Refining a nanobody against a DUF4268 domain-containing protein

The starting design is a 126-residue nanobody that sits across a helical face and a neighbouring strand of its target, a DUF4268 domain-containing protein. All structures and effects on binding described here are computed rather than measured.

Target: MPFEVIFSQKDARIQLNISRSDAVENTWLFERLSERKTHIESQFGGMLNWRLLPERKSCQVVCAKAFDGGNKELWPDIISWMIDGMTRLEKAIRPSLQELAVELKKSGLITEGGDE

Starting nanobody: QVQLVESGGGSVQAGGSLRLSCAASGNTSGIAGFGWFRQAPGKEREGVAALLIRFGFTYYADSVKGRFTVSLDNAKNTVYLQMNSLKPEDTALYYCAAWLRRPGAPDGGNRITRYWGQGTQVTVSA

A model of the two together, with the target as the first chain:
Amino acid sequence: MPFEVIFSQKDARIQLNISRSDAVENTWLFERLSERKTHIESQFGGMLNWRLLPERKSCQVVCAKAFDGGNKELWPDIISWMIDGMTRLEKAIRPSLQELAVELKKSGLITEGGDE
Amino acid sequence: QVQLVESGGGSVQAGGSLRLSCAASGNTSGIAGFGWFRQAPGKEREGVAALLIRFGFTYYADSVKGRFTVSLDNAKNTVYLQMNSLKPEDTALYYCAAWLRRPGAPDGGNRITRYWGQGTQVTVSA
Repeated sequence: MPFEVIFSQKDARIQLNISRSDAVENTWLFERLSERKTHIESQFGGMLNWRLLPERKSCQVVCAKAFDGGNKELWPDIISWMIDGMTRLEKAIRPSLQELAVELKKSGLITEGGDE
Repeated sequence: QVQLVESGGGSVQAGGSLRLSCAASGNTSGIAGFGWFRQAPGKEREGVAALLIRFGFTYYADSVKGRFTVSLDNAKNTVYLQMNSLKPEDTALYYCAAWLRRPGAPDGGNRITRYWGQGTQVTVSA
């Protein structure tokens, strides 16, 4: 599942994490999604942080909310935020991601195995 | 409306195990996640574990990682908390929570409503 939620001491994050076994495929997917950035952000209803992480061979599209991760009293509100945000992020990205996965497979860049 | 009923609490010696259950009933379509929370005497209620259904994500407080496991029987709308290697500091009233998501807000967002159970007591003796 490429959609992730992360709690940290400084923030909560909802993200698409493109981390297939082949770093060339990850970069290709990220670049093709980035070409659709304006549309994706419009469908999401806000700005997103688009990150290429070459040292981890992964790419990310992130929305973060500052909150005190050590204050577990805040979990009910931050989980509400995460559910809403992840639902909107998936709706905004998944159609493009599915289309691009088909294009990647046709281009012969994909090998068997990979992303779950 | 969603109703949550916790069960499985009780007393156990340190190092023991308990399994909590939380059954959801009523209008359960649209539940997007479940959470386990706890409140010890004189302390604030705190998050223990959470699970988001659609995305399959689980999250744990640092104090329970490796000891507690949250899981879902989606067919029964029942979330579980397996608590292993229990410590006296795990003594608390444990609450189940559910988040219901409704789409179609005019601004394109979702409407999120939270529901809480009554809680089940866990007591861990030294």

Numbering runs sequentially along each chain, without an antibody scheme. CDR3 lies along the target helix from P76 to T87, while CDR2 reaches the target strand from F3 to F7. All three CDRs meet at target I83, and the framework covers target K72, E73, W75 and P76. Each round mutates the running best, initially this nanobody.

Round 1 combines Y59W and R114N, and the modelled variant is seemingly a much weaker binder. Y59 originally rests against target F7 and W75, while R114 hydrogen-bonds to the target P76 backbone and forms a salt bridge with D77. The variant cannot be placed reliably, so its contacts are unknown.

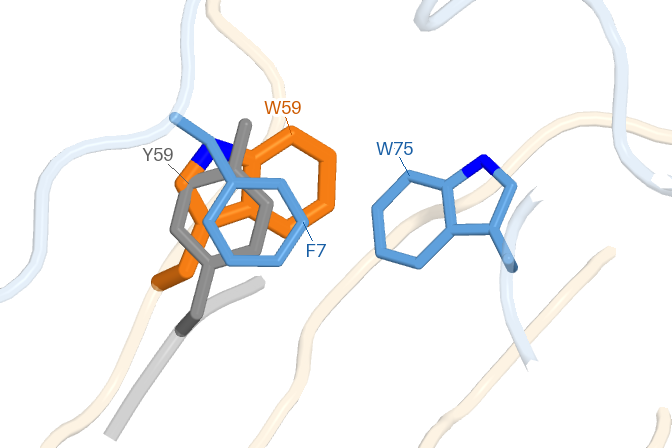
Y59W beside target F7 and W75, with the old side chain gray, the new one orange and target residues blue. Only one of the repeated predictions is pictured each time, with dashes for its possible hydrogen bonds; the discussion ignores those that don't recur across predictions.

In round 2, L52Y with I112Y is predicted to be a far worse binder than the running best. Both original side chains touch target I83, and I112 also meets S80. Two rings may crowd this patch, though there is no dependable pose to check.

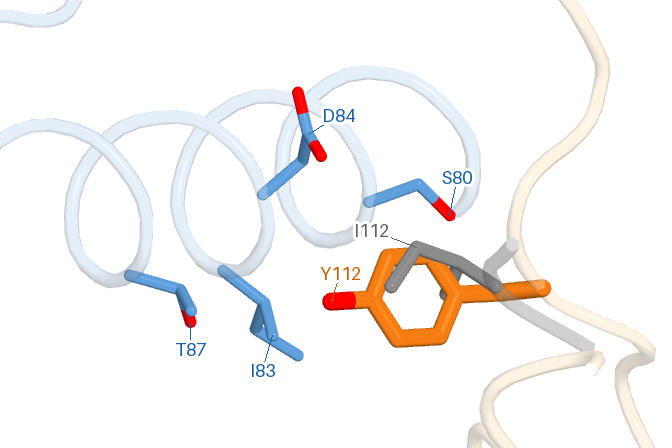
I112Y beside target S80, I83, D84 and T87.

Round 3, L52I with I112F, is expected to perform far worse, again without a trustworthy pose. Both replacements are hydrophobic, which suggests that hydrophobicity alone is not enough around target I83.

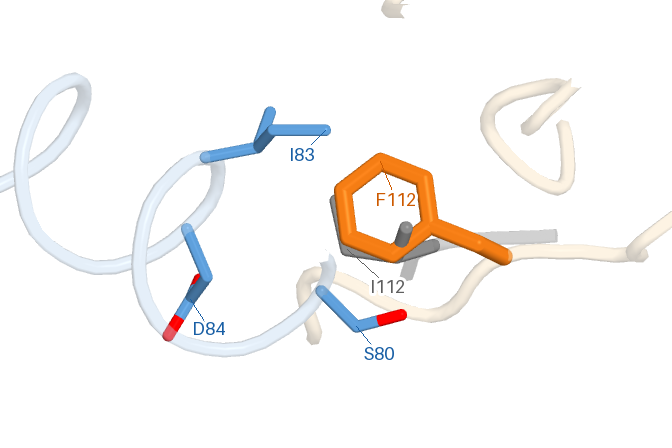
I112F beside target S80, I83 and D84.

Round 4 pairs F55V with I112R, and the model suggests much weaker binding, with uncertain placement. Valine may be too short to replace the F55 ring against target F3, M86 and E90, while arginine would bring a charge close to nonpolar target I83.

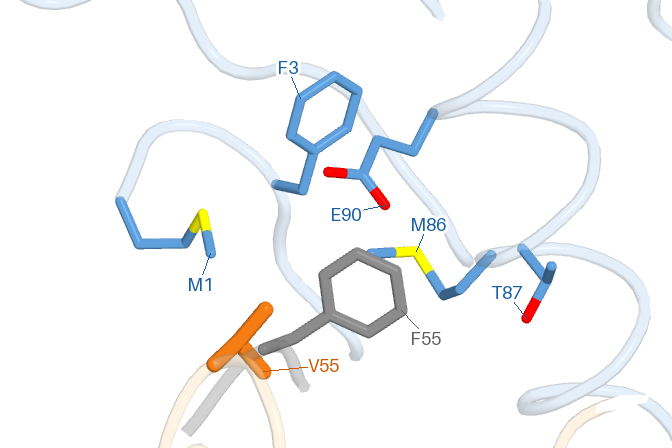
F55V, laid onto the earlier design's pose, with target M1, F3, M86, T87 and E90.

In round 5, A32V with L52I gives a far worse predicted binder. A32 and L52 both lean on target I83, so two side chains that branch near the backbone might compete for room. No reliable pose confirms this.

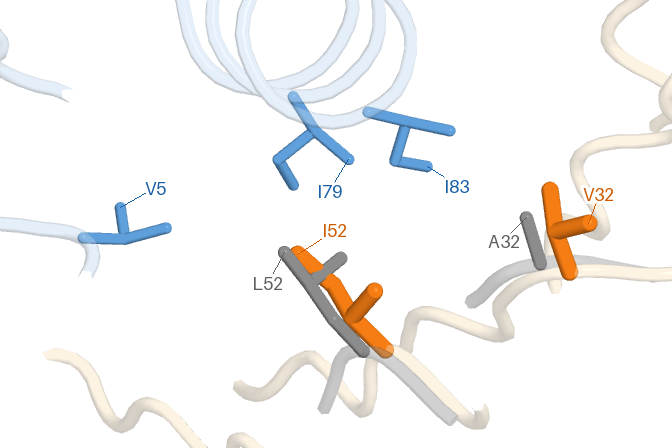
L52I and A32V beside target V5, I79 and I83.

Round 6, L52I with F57Y, is predicted to perform better, and both mutations carry forward. I52 keeps target I83 and adds M82. Y57 still lies against target E4 and V5, but exchanges packing with F3 for a hydrogen bond to its backbone. Tyrosine plausibly suits a strand by offering both a flat ring and a hydroxyl. L52I is evidently tolerable here, so its earlier results probably depend on the accompanying mutations.

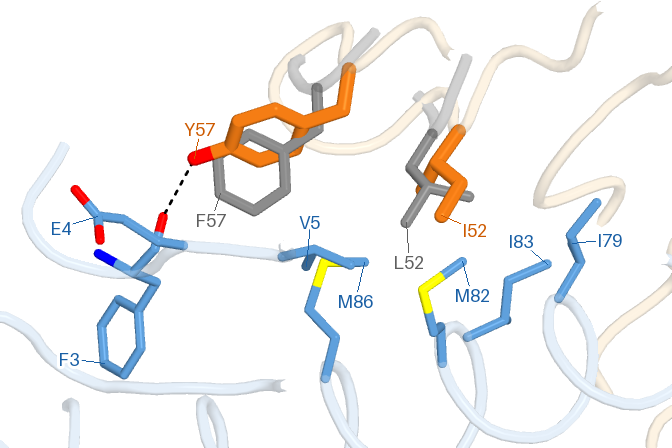
F57Y and L52I with target F3, E4, V5, M82 and I83.

Round 7 introduces Y59R and I112V, and the modelled variant is seemingly a stronger binder. Y59 hydrogen-bonds to the target V5 backbone and touches F7 and M82; R59 instead bonds to the F7 backbone and lies along F7 and W75. Arginine can cover aromatic rings while donating hydrogen bonds from its tip. The smaller V112 trades target S80 for I83 and keeps D84. Both mutations are kept, and Y57 now also bonds to the target F7 backbone.

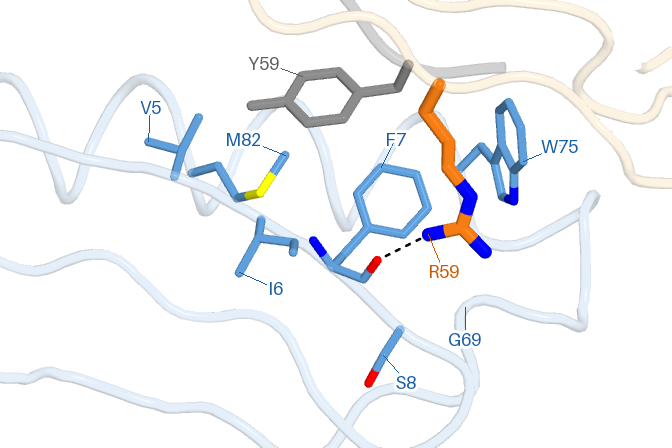
Y59R with target V5, F7, W75 and M82.

In round 8, Y57F with R59Y is a far worse predicted binder than the running best. F57 returns to target F3, E4 and V5, and Y59 bonds to the V5 backbone. Both hydrogen bonds to target F7 disappear, a likely reason for the decline.

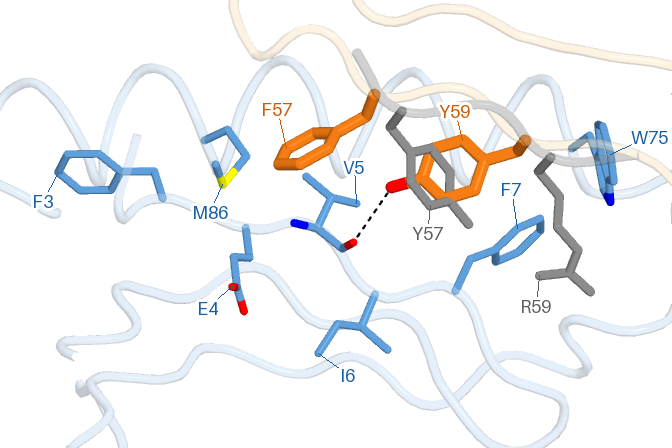
Y57F and R59Y with target F3 through F7 and W75.

Round 9, A50W with R114F, is computed to perform far worse and yields no credible pose. A50 fits against target W75 and I79, where tryptophan may be too bulky, and phenylalanine cannot reproduce the R114 salt bridge to target D77.

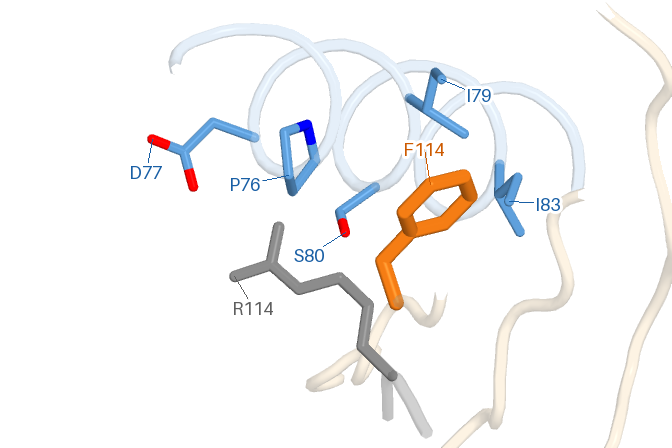
R114F beside target P76, D77 and S80.

Round 10 tries F55W with R114N, and modelled binding is seemingly no different, so neither is kept. Position 55 gives up target F3 and V5 but gains I83, T87 and a hydrogen bond to E90. N114 only grazes target P76 and S80, losing the salt bridge. A gain and a loss may be cancelling.

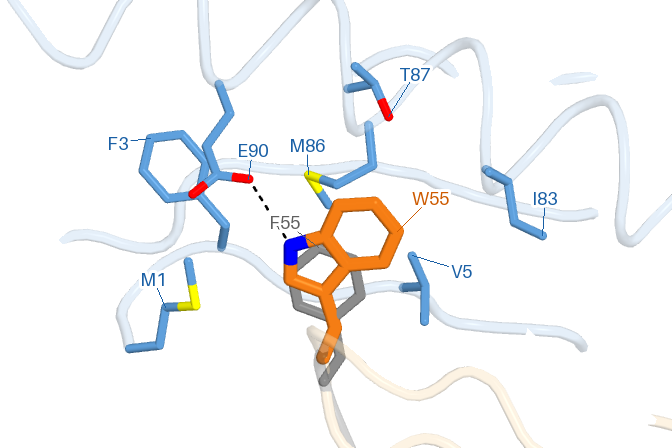
F55W with target M1, I83, M86, T87 and E90.

In round 11, R59Y with W99H is predicted to be a far worse binder. W99 spans target P76, I79, S80 and I83, a surface histidine is probably too small to cover, and the arginine that bonds to target F7 is also gone. The new contacts are too uncertain to read.

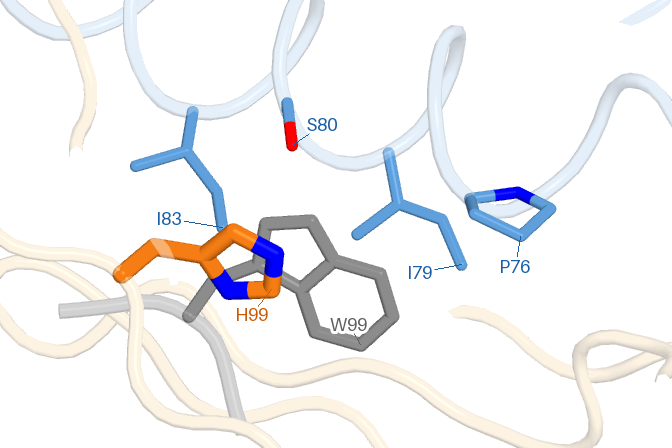
W99H beside target P76, I79, S80 and I83.

Round 12, Y57E with N110F, is expected to perform far worse, with no settled pose. Glutamate replaces the ring lying along target V5, I6 and F7 with a charge, plausibly a poor match. The effect of replacing N110, which touches target T87, cannot be separated out.

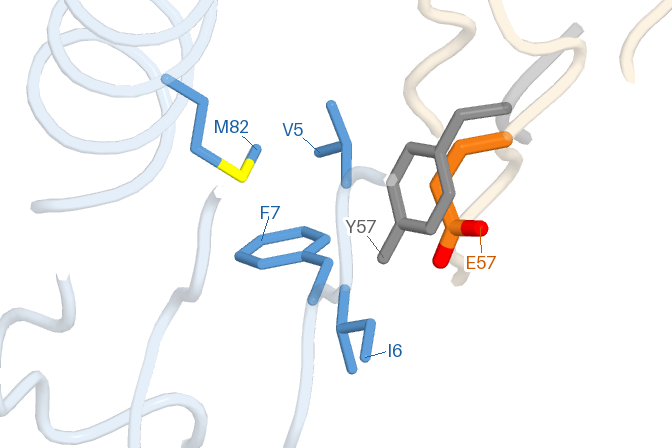
Y57E beside target V5, I6, F7 and M82.

Round 13 combines R59G and G108E, and the model points to much weaker binding. G59 loses target F7 and merely brushes W75, while Y57 loses its own backbone bond, suggesting that binder positions 57 and 59 support each other. Position 108 makes no consistent contact before or after.

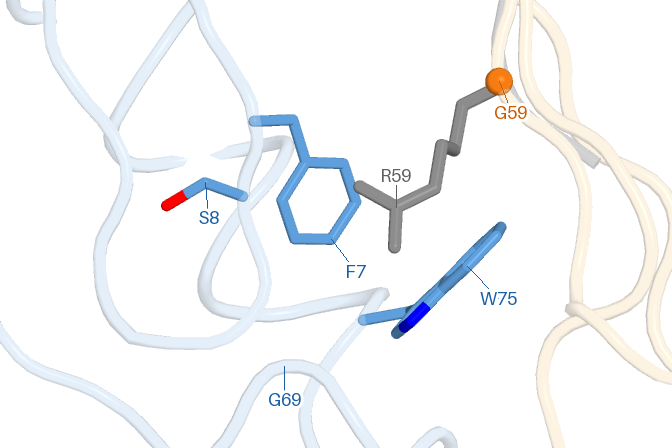
R59G beside target F7, S8, G69 and W75.

In round 14, R59L with R114Y gives a far worse predicted binder. L59 touches target F7, W75 and I79, but its side chain cannot hydrogen-bond. Y114 still meets target P76 but loses the backbone bond, and a hydrogen bond replaces the D77 salt bridge. Retained packing apparently cannot make up for the arginines' polar contacts.

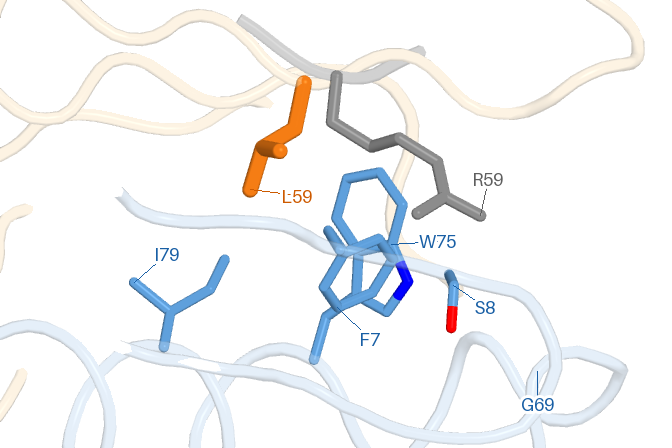
R59L beside target F7, W75 and I79.

Round 15, F55W with R111K, is predicted to perform better than the running best, and both carry forward. W55 keeps target F3, V5 and M86, drops M1, and adds I83, T87 and a hydrogen bond to E90. Its larger ring bridges strand and helix and supplies an NH donor that phenylalanine lacks. Position 111 has no stable contact either way, so W55 is the likelier contributor, though it is not tested alone.

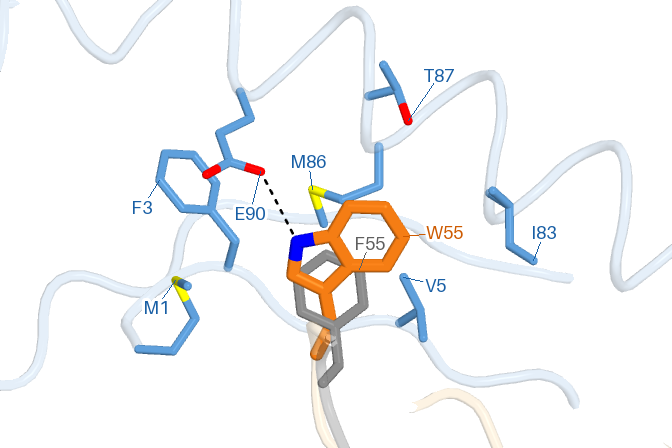
F55W with target F3, V5, I83, M86, T87 and E90.

Round 16 pairs W99R with G108E, and the modelled variant seems a much weaker binder, with no reliable placement. Arginine probably cannot match the broad W99 ring against target P76, I79 and I83. G108 only skims target R88, but replacing a glycine could also alter the loop.

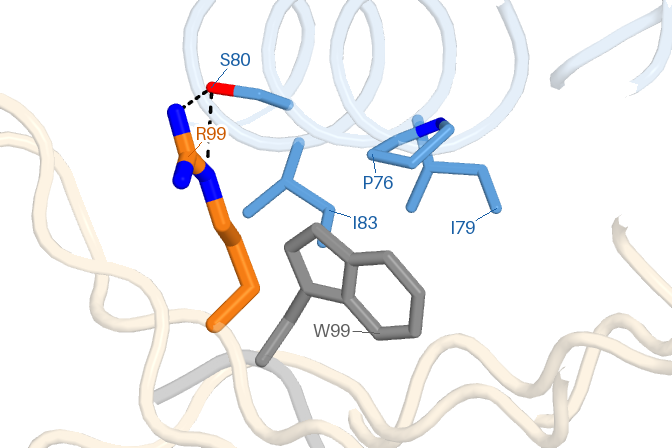
W99R beside target P76, I79, S80 and I83.

In round 17, Y57D with G108T is computed to be a far worse binder. The short D57 retains only target V5, losing I6, F7 and the backbone bond, which may explain the drop. T108 finds no lasting contact.

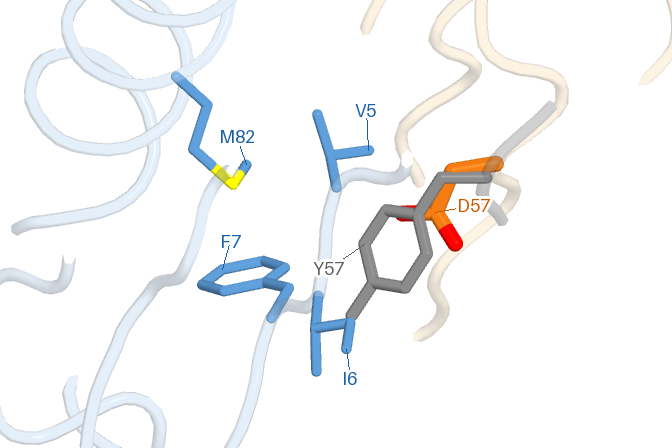
Y57D beside target V5, I6, F7 and M82.

Round 18, R54N with Y57I, is predicted to perform far worse. N54 escapes the like charge of target R94 but forfeits a salt bridge with E90. I57, though hydrophobic, holds only target V5, suggesting that tyrosine's reach and hydrogen bonding matter.

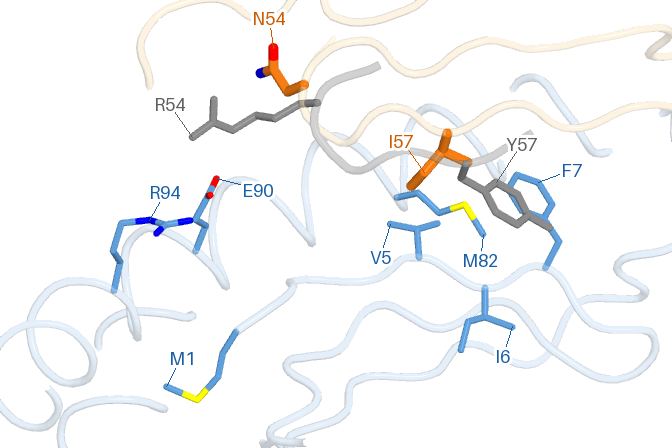
Y57I and R54N with target V5, I6, F7, E90 and R94.

The overall best is the round 15 design, carrying L52I, F55W, F57Y, Y59R, R111K and I112V. It is predicted to bind far better than the start, with a confidently modelled interface.

Final nanobody: QVQLVESGGGSVQAGGSLRLSCAASGNTSGIAGFGWFRQAPGKEREGVAALIIRWGYTRYADSVKGRFTVSLDNAKNTVYLQMNSLKPEDTALYYCAAWLRRPGAPDGGNKVTRYWGQGTQVTVSA

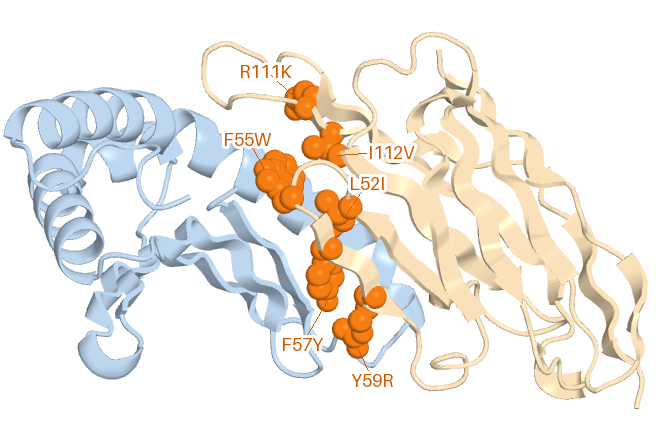
The final complex, with the target pale blue, the binder pale orange and side chains that differ from the start as orange spheres.

The predictions favor a binder that holds both the strand and the helix. On the strand, they favor tyrosine at 57 and arginine at 59, each combining packing with a hydrogen bond to the target F7 backbone. Tryptophan at 55 links the two surfaces and bonds to target E90. On the helix, they favor the broad ring of W99, compact nonpolar residues at 32, 52 and 112 around target I83, and arginines at 54 and 114 facing target E90 and D77.

They disfavor added bulk at binder positions 32, 50, 52 and 112, acidic residues at 57, replacing W99, and giving up the backbone bonds to target F7. Because every mutation comes with a partner, these preferences for individual positions remain inferences.